Side-chain swaps in a nanobody against a DUF3037 protein

The target was a DUF3037 domain-containing protein from the Terrabacteria group.

Target sequence: MHSYEYAIVRFVPRVERQEFINVGVLISCKAQRLLQASYALDQARLLAFAPEADLAFVESHLQHLVAVCEGQGPIGQLDFRERFYWLSAPRSTILQLSPLHAGLCKDLSAALNHLMQRFVLMAKKD

Starting nanobody sequence: QVQLVESGGGLVQPGRSLRLSCAASGYTFGSIEMAWYRQAPGKQRELVASIIGVSRTKYADSVKGRFTISRDNGKNTVYLQMNSLKPEDTAVYYCNVVNMDYWGQGTQVTVSS

Modelled complex:
């Protein structure tokens, strides 16, 4: 079993309204020196929520977050602790992290997919 | 809603190649784990290959060195390049978002003389 932390990545079109939709998950495991993130954008839902949203811009920020987790670019080349700190710091009004939560798992990529299904993907309507 | 559509199957002779595609719609996914499974008649569905991001891959022992899973950056499409096909590769191939109940319809691959 591995201890891990996670945060939900939130799309926040207007910070002052305190409204958001979950679009991804960031997971961190110190013991494995692993940072990993996934995202899923439901274009119809996001545009219904924020009709003026530039979803290509939102995705470009999410792609950068994933790239940093994967060790790419100047920030991605920092050590694990510095990368996690950078990812956790508030930098943008359009994408924000939830508070950190803790969990235990045997397989971190499976845990990440489970969290994505639980918190990001919509349940099917009957 | 997530929809997954597999394509690229067909009938081929042993030793030939096929490239399968899995197109996802309803969401634009990034770095979510996706996989190819296969099921031959009378057998249980088995994992063939999986990919996380663009480069972290896993393969079943029976296909290592012959099959390659890949994903185009910025596309909702995952591929399975199947080289040196053998009759025992005959199956319906399915793509899946791992640990989720999102499956495609499957695409038939038949390898015979």

The site on the target comprised a strand running from L34 to L41, the helices around V66 and N113, and a loop containing L121. In the starting design, the binder's CDR1 lay along that strand, with T28 and G30 hydrogen bonded backbone to backbone with target L41 and Y39. Binder Y27 rested against target A40, L41, D42 and L121, while I52 in CDR2 and M100 in CDR3 met the target between S109 and L121. All structures and effects described here came from computation, not from experiment.

The predicted effect of the first trial, G30Q/M100S, was weaker binding. Binder G30 had paired with the backbone of target Y39, and binder M100 had packed against target N113, M116, Q117 and L121. Glutamine added bulk beside the strand while serine removed a long nonpolar side chain, so either could have been responsible. The variant could not be placed reliably on the target.

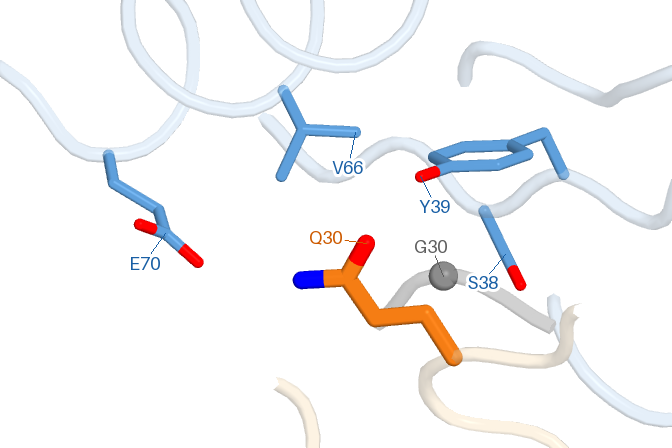
G30Q is shown near target S38, Y39, V66 and E70, with the old side chain gray, the new one orange and the target residues blue. In every panel, a dashed line is a polar contact in that particular model; some don't hold up in repeat predictions, and the text doesn't count them.

With I32Y, the modelled complex seemed more loosely bound than the starting one. The isoleucine in CDR1 had sat between target S38 on the strand and N113 and M116 on a helix. A tyrosine ring may have been too large for that space, although no dependable structure emerged to confirm it.

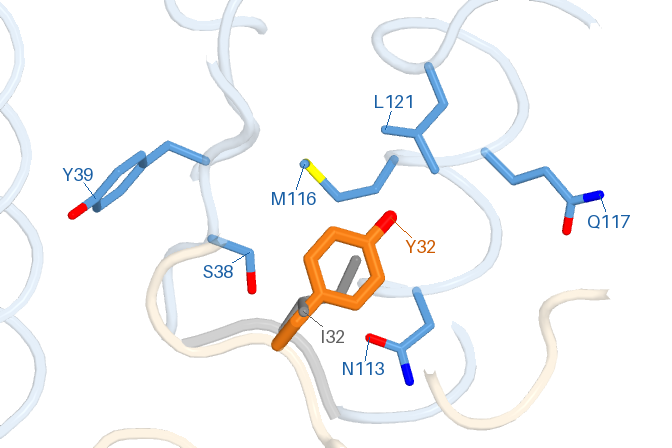
I32Y is shown among target S38, Y39, N113 and M116.

G30D/I32H was predicted to reduce affinity. These CDR1 swaps put a charge where glycine had paired with target Y39, and a polar ring where isoleucine had touched target M116. Both groups are costly to shield from water without suitable partners, but the binding mode was uncertain and their effects could not be separated.

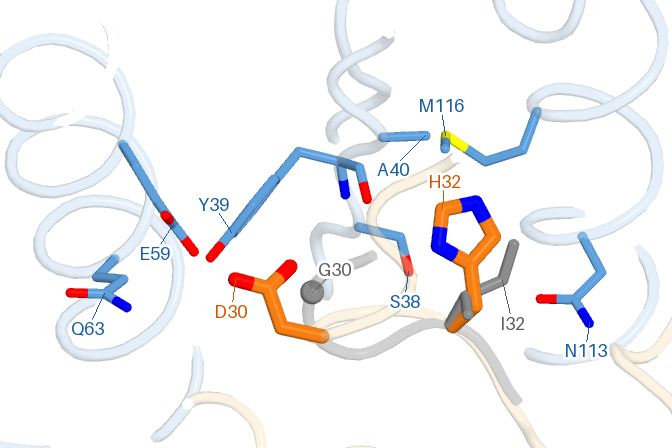
G30D/I32H is laid onto the earlier design's pose, near target S38, Y39, Q63, N113 and M116.

The expected effect of T28F/G30L was a loss of binding strength. Both binder positions had held the target strand through their backbones, at target L41 and Y39. Larger hydrophobic residues can make the same bonds in principle, but here they may have kept the chains from lying close together. The new contacts could not be established.

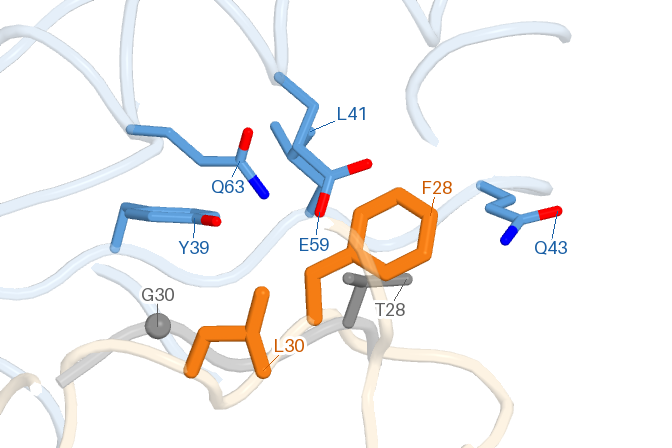
T28F/G30L is shown with target Y39, L41, Q43, E59 and Q63.

With G30S alone, the complex was predicted to be more loosely bound, and its arrangement was again unresolved. This trial isolated binder position 30, where even a small side chain was unfavorable. The pairing with target Y39 may have depended on the close approach or the unusual backbone angles that glycine permits.

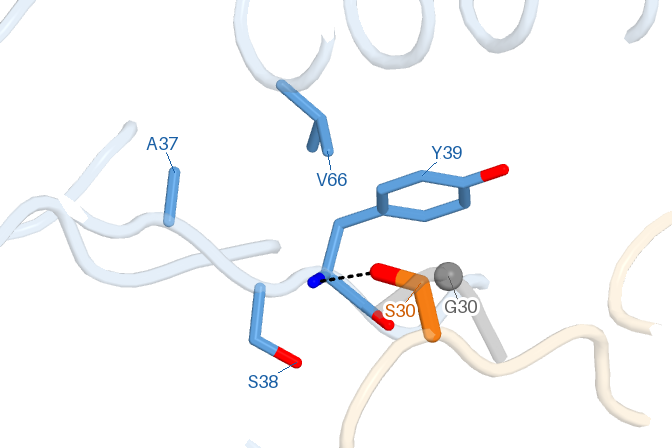
G30S is shown beside target A37, S38, Y39 and V66.

For F29M/S31M, the computed effect was reduced affinity. Binder F29 had covered target A40 and L121, while binder S31 had touched target V66 and bonded through its backbone to target S38. No trustworthy placement was found for the variant. Losing the rigid ring or crowding the serine's position could each have accounted for the result.

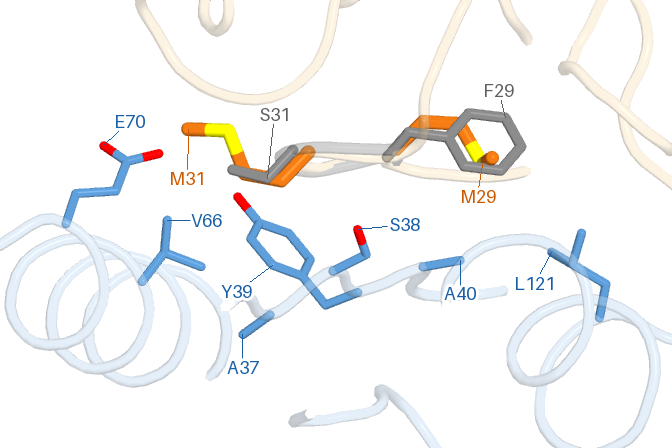
F29M/S31M is shown with target S38, A40, V66 and L121.

M100I was expected to make binding neither stronger nor weaker. The shorter, branched side chain in CDR3 still reached target Q117 and L121, but no longer N113 or M116. Binder E33 and I52 also lost contact with target S109, and binder Y102 with target L121. The contacts did not explain why these losses cost so little. The starting design remained the best design so far.

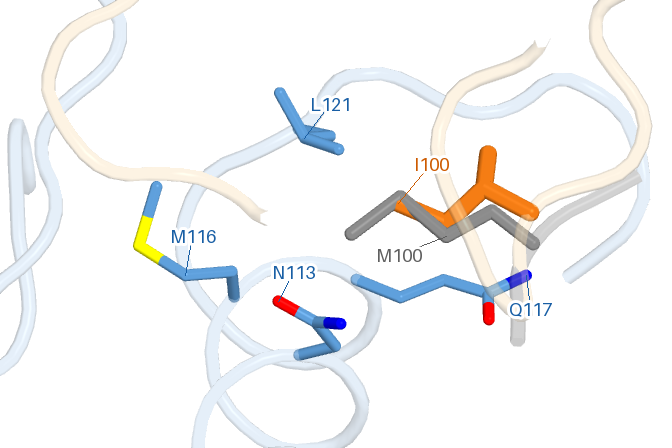
M100I is shown against target N113, M116, Q117 and L121.

With V54F, the modelled complex seemed more tightly bound. The valine in CDR2 had made no steady contact, whereas phenylalanine lay against target Q63, V66 and A67 and bonded through its backbone to target E70. The larger ring apparently reached helical surface that valine could not cover. Binder R56 also gained hydrogen bonds to target L35 and Q36, although binder F29 lost target L121 and binder E33 lost target S109. V54F was carried forward.

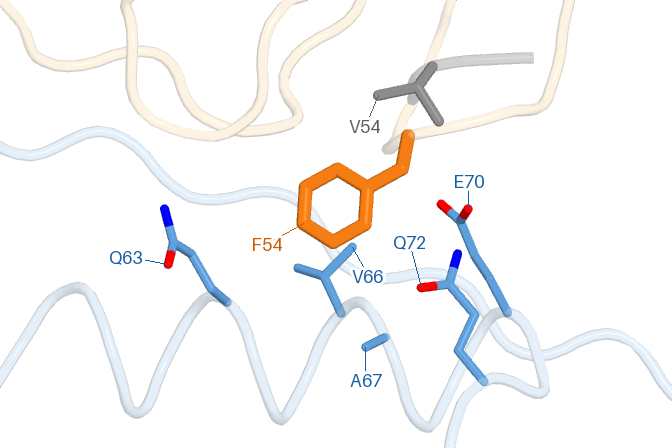
V54F is shown beside target Q63, V66, A67 and E70.

Added to that design, I52W/S55T was predicted to enhance affinity. In CDR2, isoleucine had touched target S109 and L112, and tryptophan extended this patch to target L34, Q36 and L108. Threonine kept the hydrogen bonds that serine had made to target E70. A broad ring on a leucine-rich surface was a plausible explanation, but neither swap was tested alone, and nearby contacts also changed, including new ones from CDR3 to target N113. Both swaps were kept.

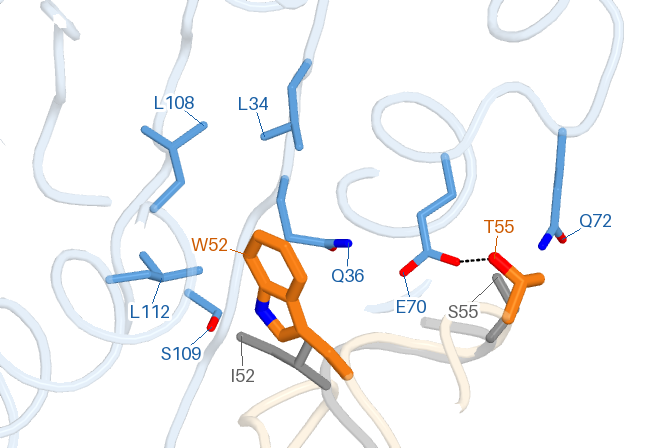
I52W/S55T is shown with target L34, Q36, E70, L108, S109 and L112.

The predicted effect of S31K was much weaker binding. In the best design so far, binder S31 fitted closely against the target, hydrogen bonding to its A37 backbone and S38 and touching its V66. A long, charged lysine probably had no room there, though the variant yielded no reliable structure.

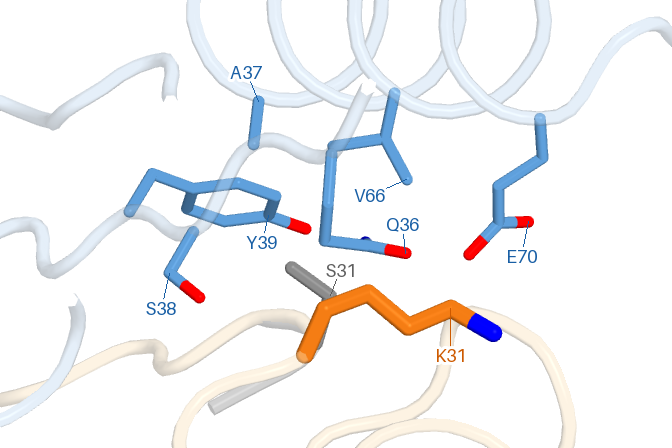
S31K is shown near target A37, S38, V66 and E70.

With S31G, the complex was predicted to be more tightly bound. Glycine gave up the serine's side-chain contacts but kept the backbone hydrogen bond to target S38, and the backbone of binder I32 now bonded to that residue too. Together with the methionine and lysine variants, this suggested that closeness to the strand mattered more here than side-chain contacts. S31G joined the best design so far.

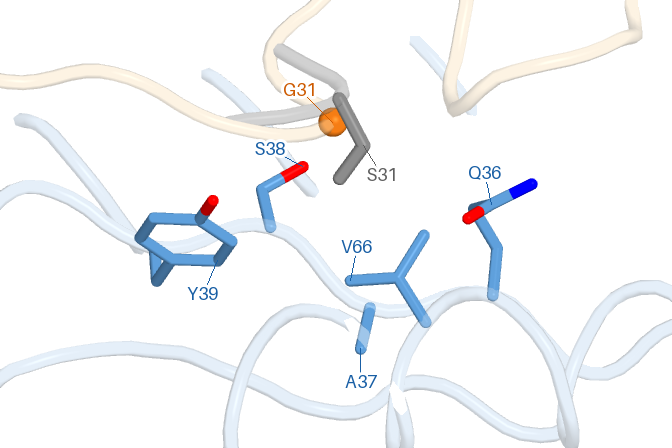
S31G is shown beside target A37, S38, Y39 and V66.

For F29Y, the prediction was lower affinity. Both rings at this CDR1 position rested on target A40, so the contacts did not explain the difference. One possibility was that the added hydroxyl lost access to water without gaining a partner.

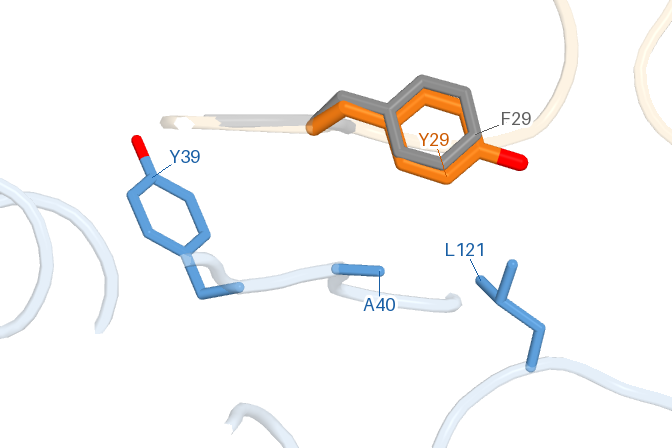
F29Y is shown with target Y39, A40 and L121.

I32V was expected to leave binding about as strong as before. Binder I32 had bonded through its backbone to target S38, whereas valine only grazed target S38, Y39, N113 and M116. A slightly smaller aliphatic residue seemed to be tolerated, but it offered no advantage and was not kept.

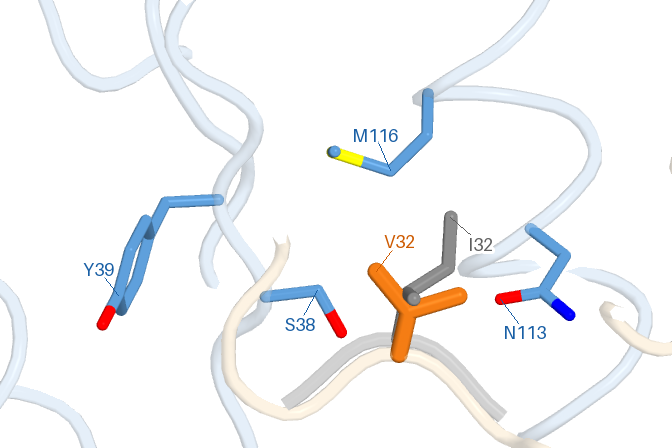
I32V is shown among target S38, Y39, N113 and M116.

With V98S, the modelled complex seemed about as tightly bound. The valine in CDR3 had bonded to target N113 through its backbone. Serine used its hydroxyl to engage that residue and its backbone to reach target Q117. Binder E33 and N99 gained bonds to the same helix, but binder I32 lost target S38, binder E33 lost target S109, and binder F54 lost target Q63. The gains and losses may have cancelled, and valine stayed.

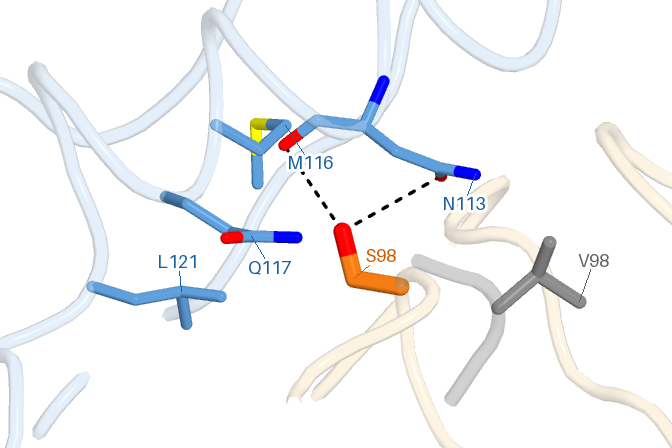
V98S is shown near target N113, M116, Q117 and L121.

R56N was computed to reduce affinity. The arginine in CDR2 had lain against target L34 and hydrogen bonded to the backbone of target L35. Asparagine made no lasting contact, probably because it was too short to reach that end of the strand.

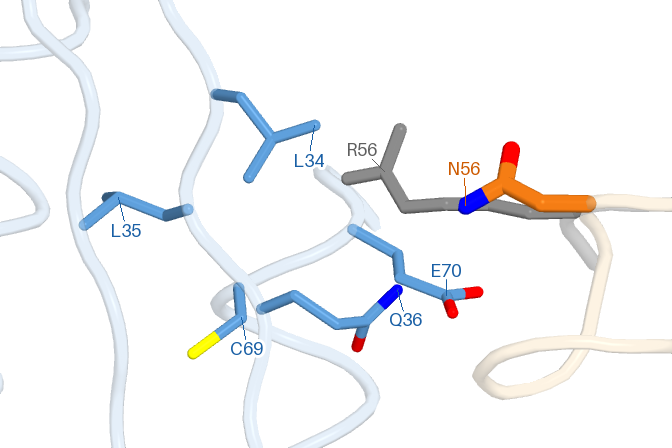
R56N is shown with target L34, L35, Q36 and E70.

The expected effect of G26L/I32F was weaker binding. Binder G26 had only brushed target L41 and D42, and leucine found no steady partner. Phenylalanine packed against target S38 and M116 but lacked the isoleucine's backbone bond. The nanobody shifted, gaining contacts around target E70, including a salt bridge from binder R71, while binder Y27 came away from target A40, L41 and L121. The ring may have displaced CDR1, in keeping with the tyrosine and histidine variants, although its effect was not isolated.

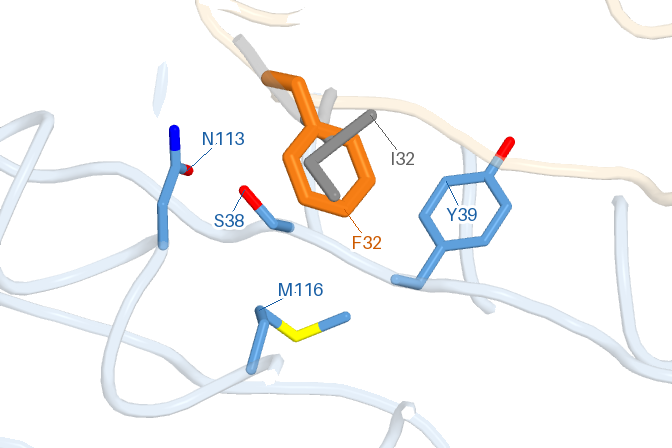
I32F is shown among target S38, Y39, N113 and M116.

With Y27F/T28N, the predicted complex seemed more loosely bound. Without its hydroxyl, binder residue 27 lost the hydrogen bond to the backbone of target M122, and it left target A40 and L41 while staying on D42 and L121. Asparagine preserved the backbone pairing with target L41 but exchanged a bond to target Q43 for contact with E59. The hydroxyl may have helped seat the ring, though either swap could have contributed.

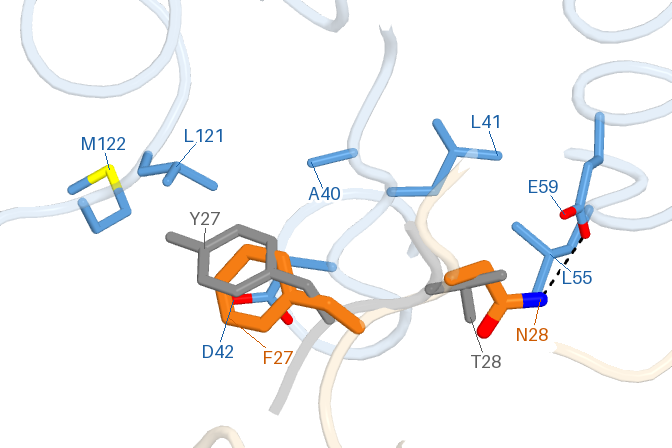
Y27F/T28N is shown with target A40, L41, D42, E59, L121 and M122.

E33S/M100N was predicted to lower affinity. In CDR1, the glutamate's hydrogen bond to target S109 gave way to one from the serine's backbone to target N113. In CDR3, methionine had spanned target N113, Q117 and L121, whereas asparagine scarcely reached Q117. Binder Y27 also lost its bond to target M122. Lost nonpolar packing would fit the earlier serine and isoleucine variants at position 100, but neither polar residue was tried alone.

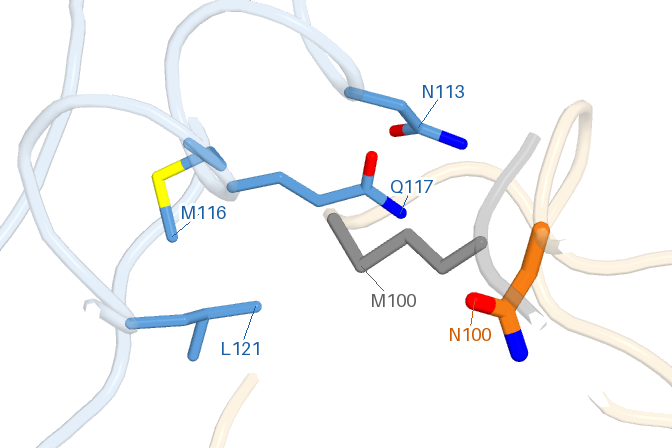
M100N is shown against target N113, M116, Q117 and L121.

The best design overall carried S31G/I52W/V54F/S55T. It was predicted to bind far better than the starting design, with moderate confidence in the modelled interface.

Final nanobody sequence: QVQLVESGGGLVQPGRSLRLSCAASGYTFGGIEMAWYRQAPGKQRELVASIWGFTRTKYADSVKGRFTISRDNGKNTVYLQMNSLKPEDTAVYYCNVVNMDYWGQGTQVTVSS

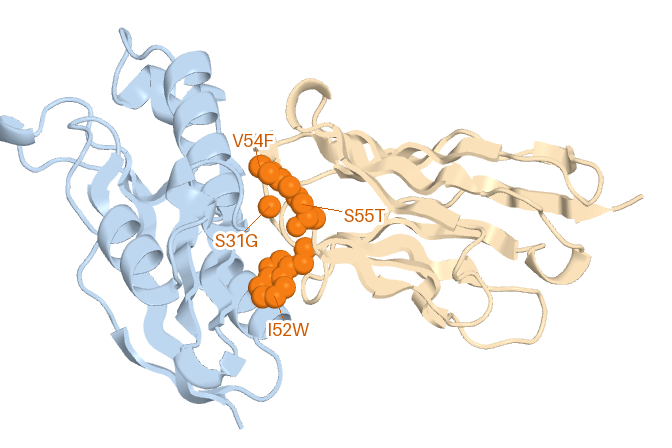
The whole final complex is shown with the target pale blue, the binder pale orange and the side chains that differ from the start as orange spheres.

For this target, the predictions favored a binder whose CDR1 backbone lay close along the target strand from S38 to L41. That meant glycine at binder positions 30 and 31, isoleucine or valine at 32 and phenylalanine at 29, with Y27 and T28 retained. In CDR2 they favored a phenylalanine at 54 against the target's V66 helix, tryptophan at 52 over the target's leucines together with threonine at 55 facing target E70, and a long arginine at 56 reaching the target's L35 backbone. CDR3 accepted valine or serine at 98 and methionine or isoleucine at 100. The predictions argued against added bulk at binder positions 30 and 31, rings at 32, a hydroxyl on the ring at 29 and a shorter side chain at 56. On the less certain evidence of paired swaps, they also argued against removing the hydroxyl at 27 or placing a small polar residue at 100.